The target was a dipeptidase from Chryseobacterium, represented by a sequence that may be a single domain of the enzyme. Its binding site lay along a helical surface and the adjoining loops, where acidic side chains were interspersed with hydrophobic and aromatic ones.

Target sequence: MYMGITHHHENRFGGGNMATAGLKDDGKVLIDYLADQKMAIDLAHTSDQLAYDIFNYTSQRNYKIPILASHSNFRTVYPNNRNLPDELAKELIERRGLIGMNFIKDYIHKTNPEMLYDHIAYGMEMGAEDYITYGADFYYDKLNPAYPRFFDTLGNAAVYPDINEKLENMYSSEIA

Starting nanobody sequence: EVQLVESGGGLVQAGGSLRLSCVASGITISKRVMAWYRQPPGNERDWVATIGKKKSLYADSVKGRFTVSRDNAKNTLYLQMNSLEPEDTATYYCWDYRNRIWGQGTLVTVSS

This is the structural model for those sequences.
């Protein structure tokens, strides 16, 4: 349904979240293929420059391909390269891209798991109320029951639908 | 400069209702994301409800019993609390995520 282009490190397609490289020529070929196959692009683990280049390239090509962040929080709330800077979050919202909340402690707050509510509220204030969902790492953090309040927070996030189901609805209709 | 003032707390019997108010000054609450939290005696502050432009979110323990709302003309956030239980006994606070400001709180005591 959707494909990540990078992980932590730079590859032949572009830069990961620990790198600064943007979209490379092989990455453009990959995007052309994904557009032809009607697959979505996942910005999780991309460098900021790669994410900007993906938005620019897909716009230049007039591709109607969905773009999403499957498990990224907000950098303004908690500084971390895995979290979205405001300008990328705004571009996702403008394109009706999904923003999946990351439930891993290191991307929420060093010591306060209730900061997940702050990430959600920040996205809601930016205009993402219809686009915030459970992130791809949701089940990874489920094995760490040290924070009962955190699990209550997860229960309330159920108002945000499954990212795969929402993505299928968005992509199948050409986003009218 | 920014102030949040909670009111409406008091003593109520189990099964009863209360409406809490949070009057804001120094900010305009329309289209802001605001929340209610509560601190039971001897415990940490717990999230209760959040209200955004389109959606309201509730803790599982209060779903169906509590309703968050706002009156933009009065710049006031409300928490309607129905079917109160002794476990709802707490000091209730309103919260502004943007300015990160608490009010002084209003005590709700639910007797069995």
């Amino acid at each position: 349904m959707y494909m990540g282009i990078t992980h932590h490190h730079e590859n032949r397609f572009g830069g990961g979240n620990m790198a600064t490289a943007g979209l490379k020529d092989d990455g453009k070929v990959l995007i052309d293929y994904l557009a032809d196959q009607k697959m979505a692009i996942d910005l999780a683990h991309t460098s900021d420059q790669l994410a900007y280049d993906i938005f620019n390239y897909t716009s230049q090509r007039n591709y109607k391909i969905p773009i999403l962040a499957s498990h990224s929080n907000f950098r303004t709330v908690y500084p971390n390269n895995r979290n979205l800077p405001d300008e990328l979050a705004k571009e996702l919202i403008e394109r009706r891209g999904l923003i999946g909340m990351n439930f891993i402690k290191d991307y929420i707050h060093k010591t306060n798991p209730e900061m997940l509510y702050d990430h959600i509220a920040y996205g809601m204030e930016m205009g993402a109320e219809d686009y915030i969902t459970y992130g791809a790492d949701f089940y990874y953090d489920k094995l760490n029951p040290a924070y009962p309040r955190f699990f209550d927070t997860l229960g309330n996030a159920a108002v945000y639908p499954d990212i795969n189901e929402k993505l299928e609805n968005m992509y199948s209709s050409e986003i009218a | 400069e920014v102030q949040l003032v909670e009111s409406g707390g008091g003593l109520v019997q189990a099964g009863g209702s209360l409406r809490l108010s949070c009057v804001a000054s120094g900010i305009t609450i329309s289209k802001r994301v605001m929340a209610w939290y509560r601190q039971p005696p001897g415990n940490e502050r717990d999230w209760v409800a959040t209200i955004g432009k389109k959606k309201s979110l509730y803790a599982d323990s209060v779903k169906g019993r509590f309703t968050v709302s706002r009156d933009n003309a009065k710049n006031t956030l409300y928490l309607q609390m129905n079917s109160l239980e002794p476990e709802d006994t707490a000091t209730y606070y309103c919260w502004d995520y943007r300015n990160r400001i608490w009010g002084q709180g209003t005590l709700v005591t639910v007797s069995s």

Residues are numbered sequentially along each chain, without an antibody numbering scheme. All structures and binding outcomes were computational predictions, and none was measured.

In the starting model, binder V33 in CDR1 rested against target A121, M124 and E125. In CDR2, binder K53 and K54 met target E129, and binder L57 lay against target V159 and Y160. CDR3 placed Y97 over target Y117, D118 and A121, while its R98 and R100 formed salt bridges with target E125 and D118, respectively. Each candidate was made from the best design so far, called the parent, and compared with it. All mutations were in the nanobody.

The first candidate carried V33Y, which was predicted to weaken binding greatly. Valine had fitted against target A121, M124 and E125, with a backbone hydrogen bond to E125. With tyrosine, the model could not place the nanobody reliably. A backbone bond requires close approach, so the large ring probably held the two surfaces apart.

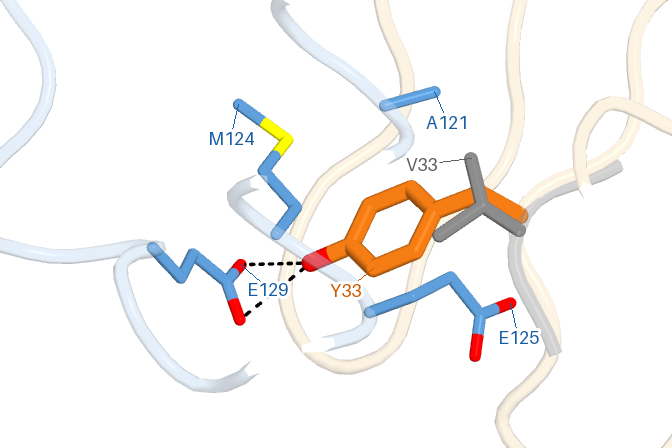
V33Y beside target A121, M124, E125 and E129, with the old side chain in gray, the new one in orange and target residues in blue. Throughout, dashed lines are the polar contacts of just the one model drawn; the discussion ignores those that don't recur across predictions.

The combination of V33K, A59G and R98N ranked far lower than the parent and gave no dependable complex. Lysine brought a long, charged chain to the close contact at position 33, and neutral asparagine could not reproduce the salt bridge from R98 to target E125. Binder A59 in CDR2 had only grazed target N156. The effects of the three could not be separated.

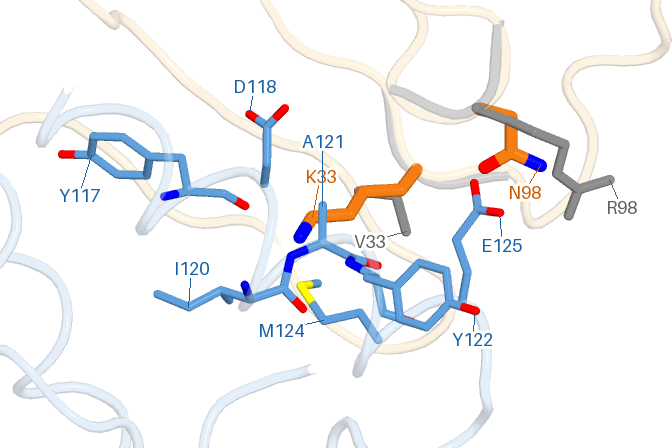
V33K and R98N laid onto the parent's pose, near target residues including A121, M124 and E125.

R32K, in CDR1, raised the predicted affinity. Arginine and lysine are both positively charged, and each made only marginal contact with target E125. Elsewhere, binder L57 lost its packing against target Y160. These contacts did not explain the gain, but the candidate became the parent.

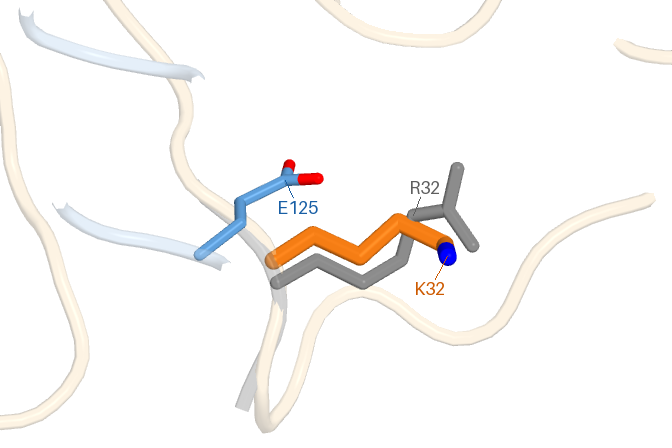
R32K beside target E125.

With V33W, K55R and Y97W, the nanobody was much less likely to bind, by the model, and its position became uncertain. Tryptophan enlarged both residue 33 and residue 97, which shared the helical surface around target A121, so crowding was a plausible cause. In CDR2, K55 had been hydrogen bonded to target E129, and arginine kept its charge while changing its shape.

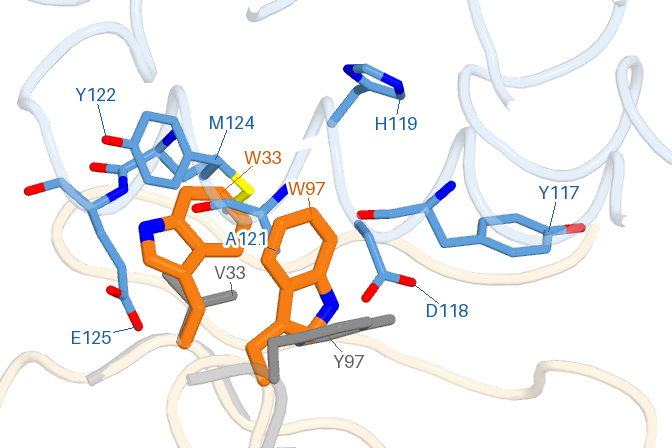
Y97W and V33W laid onto the parent's pose, near target residues including Y117, D118, A121 and M124.

Next came K32N, G52K and R100L, and the modelled interface deteriorated sharply. No reliable arrangement remained to inspect. Leucine could not keep the salt bridge from R100 to target D118, and asparagine removed a positive charge near target E125. Binder G52 in CDR2 had lain just within reach of target M124 and E129, where a long side chain may have lacked room.

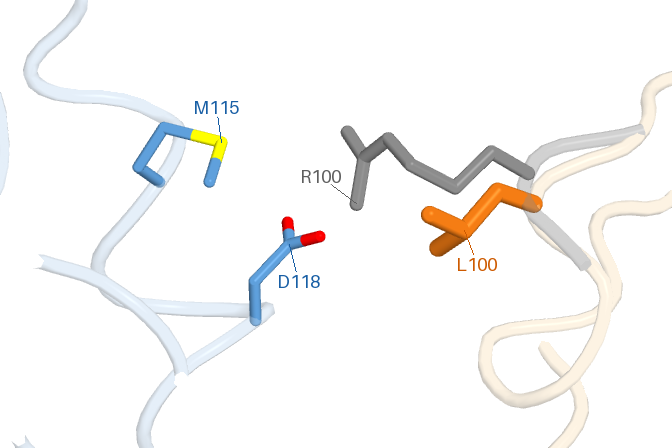
R100L laid onto the parent's pose, near target M115 and D118.

V33H together with Y97T ranked far lower, with no convincing docked structure. Histidine put another ring where valine had met target A121, M124 and E125. Threonine was probably too short to cover target Y117, D118 and A121 as tyrosine had, although the histidine alone might have accounted for the loss.

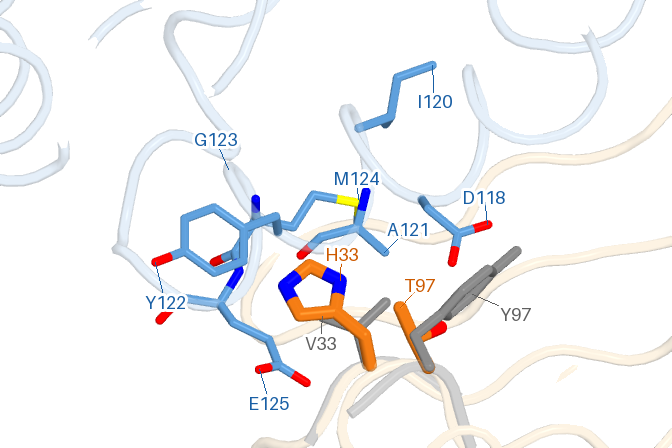
V33H and Y97T laid onto the parent's pose, near target residues including D118, A121, M124 and E125.

Predicted affinity fell steeply for K55H, L57V and Y97I, and the binding geometry was left unresolved. Histidine, mostly uncharged at neutral pH, replaced a lysine beside acidic target E129. Valine shortened a side chain that in this parent only brushed target I120 and M124, and isoleucine removed the ring and hydroxyl at position 97. Any of these could have contributed.

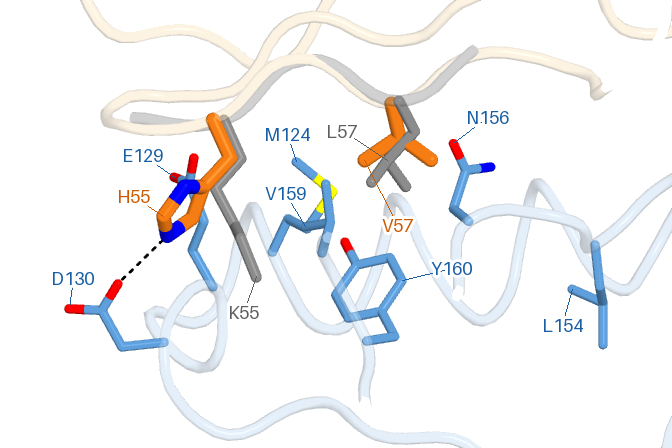
K55H and L57V near target residues including M124, E129, V159 and Y160.

A candidate bearing L57K, Y97K and R100M was predicted to bind much more weakly, and the model found no trustworthy placement for it. The lysines brought charge toward target I120 and M124 in one case and Y117 and A121 in the other, while methionine gave up the salt bridge to target D118. Adding positive charge was evidently not enough, even on an acidic site.

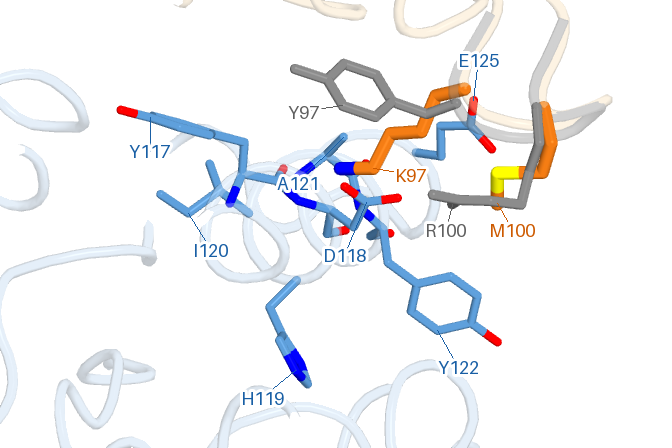
Y97K and R100M laid onto the parent's pose, near target residues including Y117, D118 and A121.

Y97M, made alone, lowered the predicted affinity. Methionine kept the contact with target A121 but exchanged Y117 and D118 for Y122 and E125. Binder Y37 gained a hydrogen bond to target D118 and binder R98 settled against target E125, but framework D46 came close to the like charge of target E114. That repulsion, or the loss of tyrosine's broad contact, may have outweighed the gains.

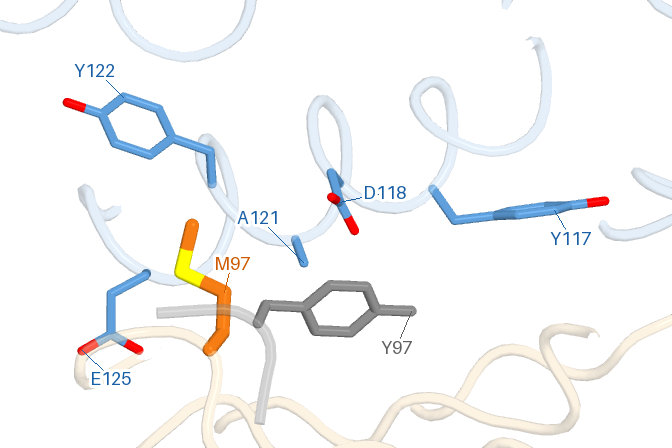
Y97M among target Y117, D118, A121, Y122 and E125.

The mutations K31N, K32R and R98K also ranked lower than the parent. Position 31 in CDR1 had no stable target contact with either side chain, and position 32 remained at the fringe of target E125. Lysine at 98 kept the charge but lost the salt bridge to E125, perhaps for want of arginine's reach, and the nanobody shifted on the target. Since K32R undid the earlier gain, R98K could not be held solely responsible.

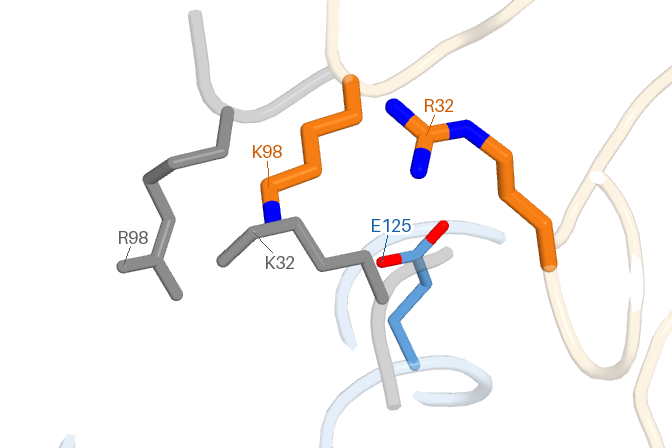
R98K and K32R beside target E125.

Pairing K55D with Y58W made binding far less likely, by the model, which settled on no clear complex. K55 had lain against target E129 and hydrogen bonded with it, so aspartate would have set one negative charge beside another. Binder Y58 in CDR2 had no lasting target contact. Repulsion was the simpler explanation, though an indirect effect of tryptophan remained possible.

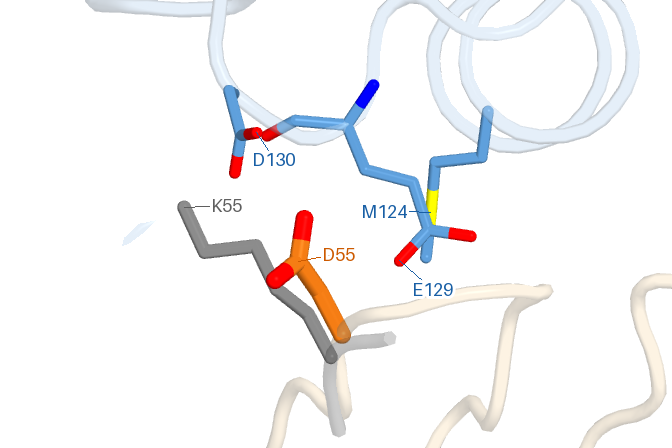
K55D laid onto the parent's pose, near target M124, E129 and D130.

V33A, S56A and Y97Q together were predicted to strengthen binding. Alanine at 33 gave up target M124 but kept A121 and the backbone hydrogen bond to E125. Glutamine at 97 lay against target D118, A121 and Y122, and its amide hydrogen bonded to E125. Position 56 in CDR2 stayed out of steady contact.

Nearby, binder K32 formed a salt bridge with target E125 and binder W95 a hydrogen bond with target D118, while binder T50 lost its packing against target M124. Smaller side chains may have let these polar groups meet, although no mutation could be credited individually. This candidate became the parent.

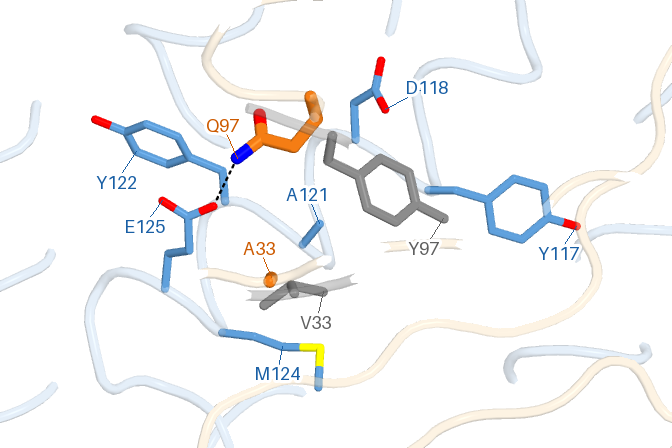
Y97Q and V33A against target Y117, D118, A121, Y122, M124 and E125.

The modelled interface deteriorated severely with I51P and K54E, both in CDR2, leaving no credible binding position. K54 had made a backbone hydrogen bond to target E129 and a salt bridge to D130, and glutamate reversed its charge beside both acids. I51 had only skimmed target M124, but proline could have distorted the backbone leading into the loop.

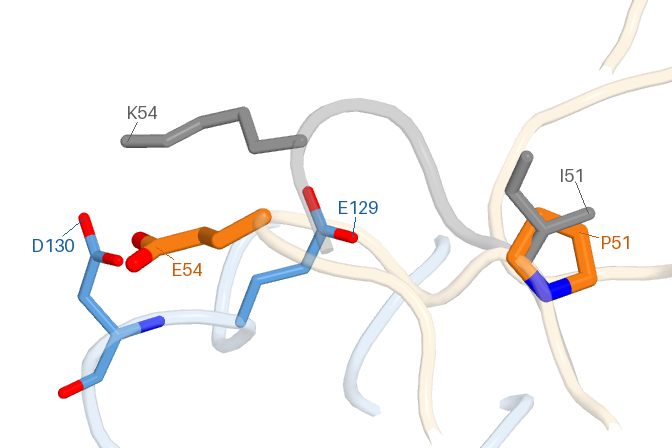
K54E and I51P laid onto the parent's pose, near target E129 and D130.

Three further CDR2 mutations, T50V, G52L and K53H, ranked far lower and could not be docked with confidence. Valine removed the hydroxyl from a residue touching target A121, and leucine added bulk near target M124 and E129. Histidine could in principle keep the backbone bond from position 53 to E129, but would lose most of the positive charge. As with G52K, replacing the glycine may have crowded or reshaped the loop.

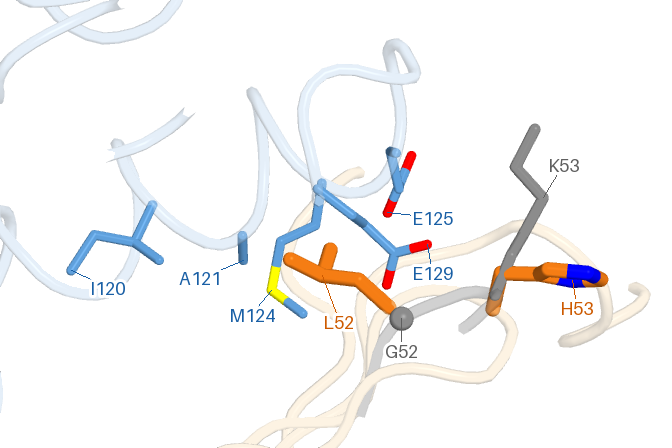
G52L and K53H laid onto the parent's pose, near target I120, A121, M124, E125 and E129.

For K31V with M34L, both in CDR1, predicted affinity was higher. Position 31 only grazed target E125 before and after, and neither side chain at 34 made a persistent target contact. The contacts therefore offered no explanation, though an effect on the shape of CDR1 was conceivable. Both mutations were carried forward in the new parent.

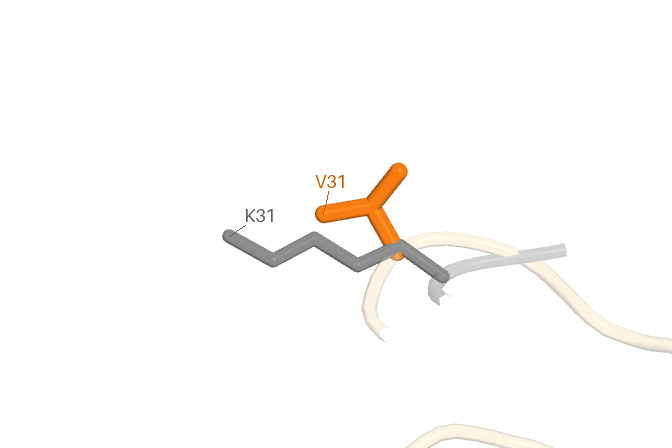
K31V, with no target residue close enough to be drawn.

L57H alone was predicted to weaken binding drastically. In this parent, leucine nestled against target I120, M124 and Y160, whereas the histidine candidate had no well-defined complex. A polar ring probably suited this hydrophobic patch poorly, a reading consistent with the earlier losses involving charged lysine and shorter valine here.

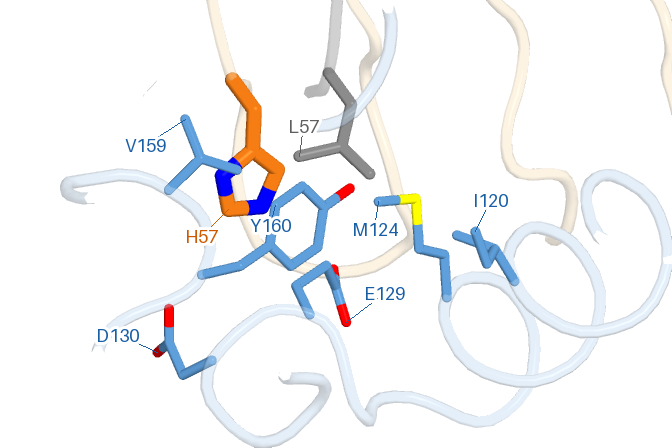
L57H near target I120, M124, E129, D130, V159 and Y160.

K32R and A33V restored two starting residues, and the candidate ranked far lower. Lysine had formed a salt bridge with target E125, which arginine scarcely reached. Valine made the same contacts as alanine did in this parent, with target A121, M124 and E125. Binder W95 traded its hydrogen bond to target D118 for simple packing, and binder Q97 lost contact with D118. Added packing by binder K54 and R98, and relief of the repulsion between binder D96 and target E125, apparently did not compensate.

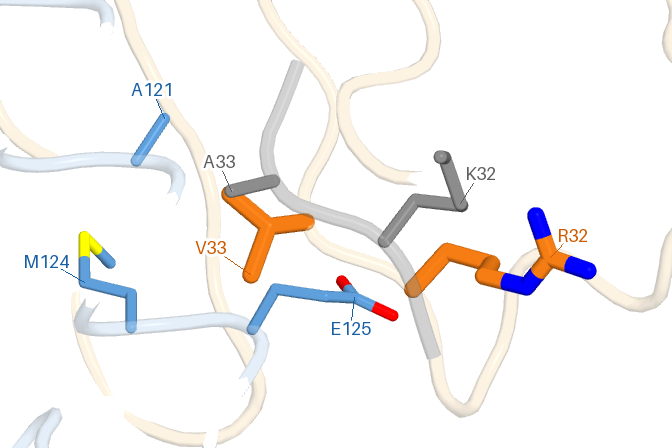
A33V and K32R beside target A121, M124 and E125.

The best design overall carried K31V, R32K, V33A, M34L, S56A and Y97Q. It ranked far higher than the starting nanobody, and its predicted interface was moderately confident.

Final nanobody sequence: EVQLVESGGGLVQAGGSLRLSCVASGITISVKALAWYRQPPGNERDWVATIGKKKALYADSVKGRFTVSRDNAKNTLYLQMNSLEPEDTATYYCWDQRNRIWGQGTLVTVSS

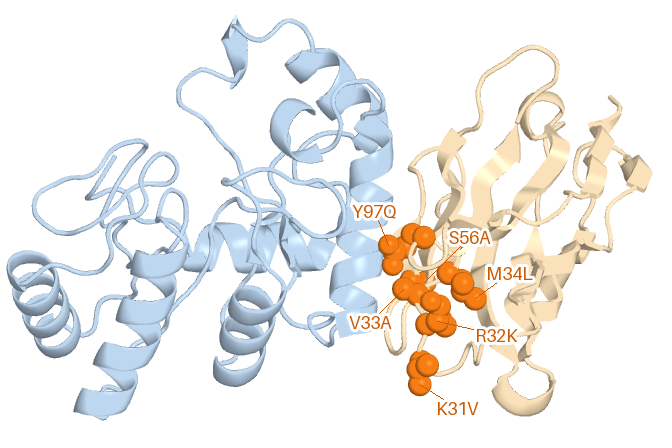
The final complex, with the target in pale blue, the binder in pale orange and side chains that differ from the start as orange spheres.

Against this target, the predictions favored a small residue at binder position 33, close to target A121 and M124 and with its backbone bonded to E125, alongside a lysine at 32 pairing with that same glutamate. They favored leucine at 57 for the hydrophobic patch of target I120, M124 and Y160. Binder lysines 53 to 55 held target E129 through backbone hydrogen bonds, with K54 also pairing with D130. In CDR3, W95 hydrogen bonded to target D118, and glutamine at 97, in combination with alanine at 33, suited the surface of D118, A121 and Y122.

The predictions disfavored a bulky side chain at 33, histidine at 57 and, in place of tyrosine, methionine at 97. On the weaker evidence of combined mutations, they also argued against acidic residues at 54 or 55, large replacements for G52, and removal of the arginines at 98 and 100.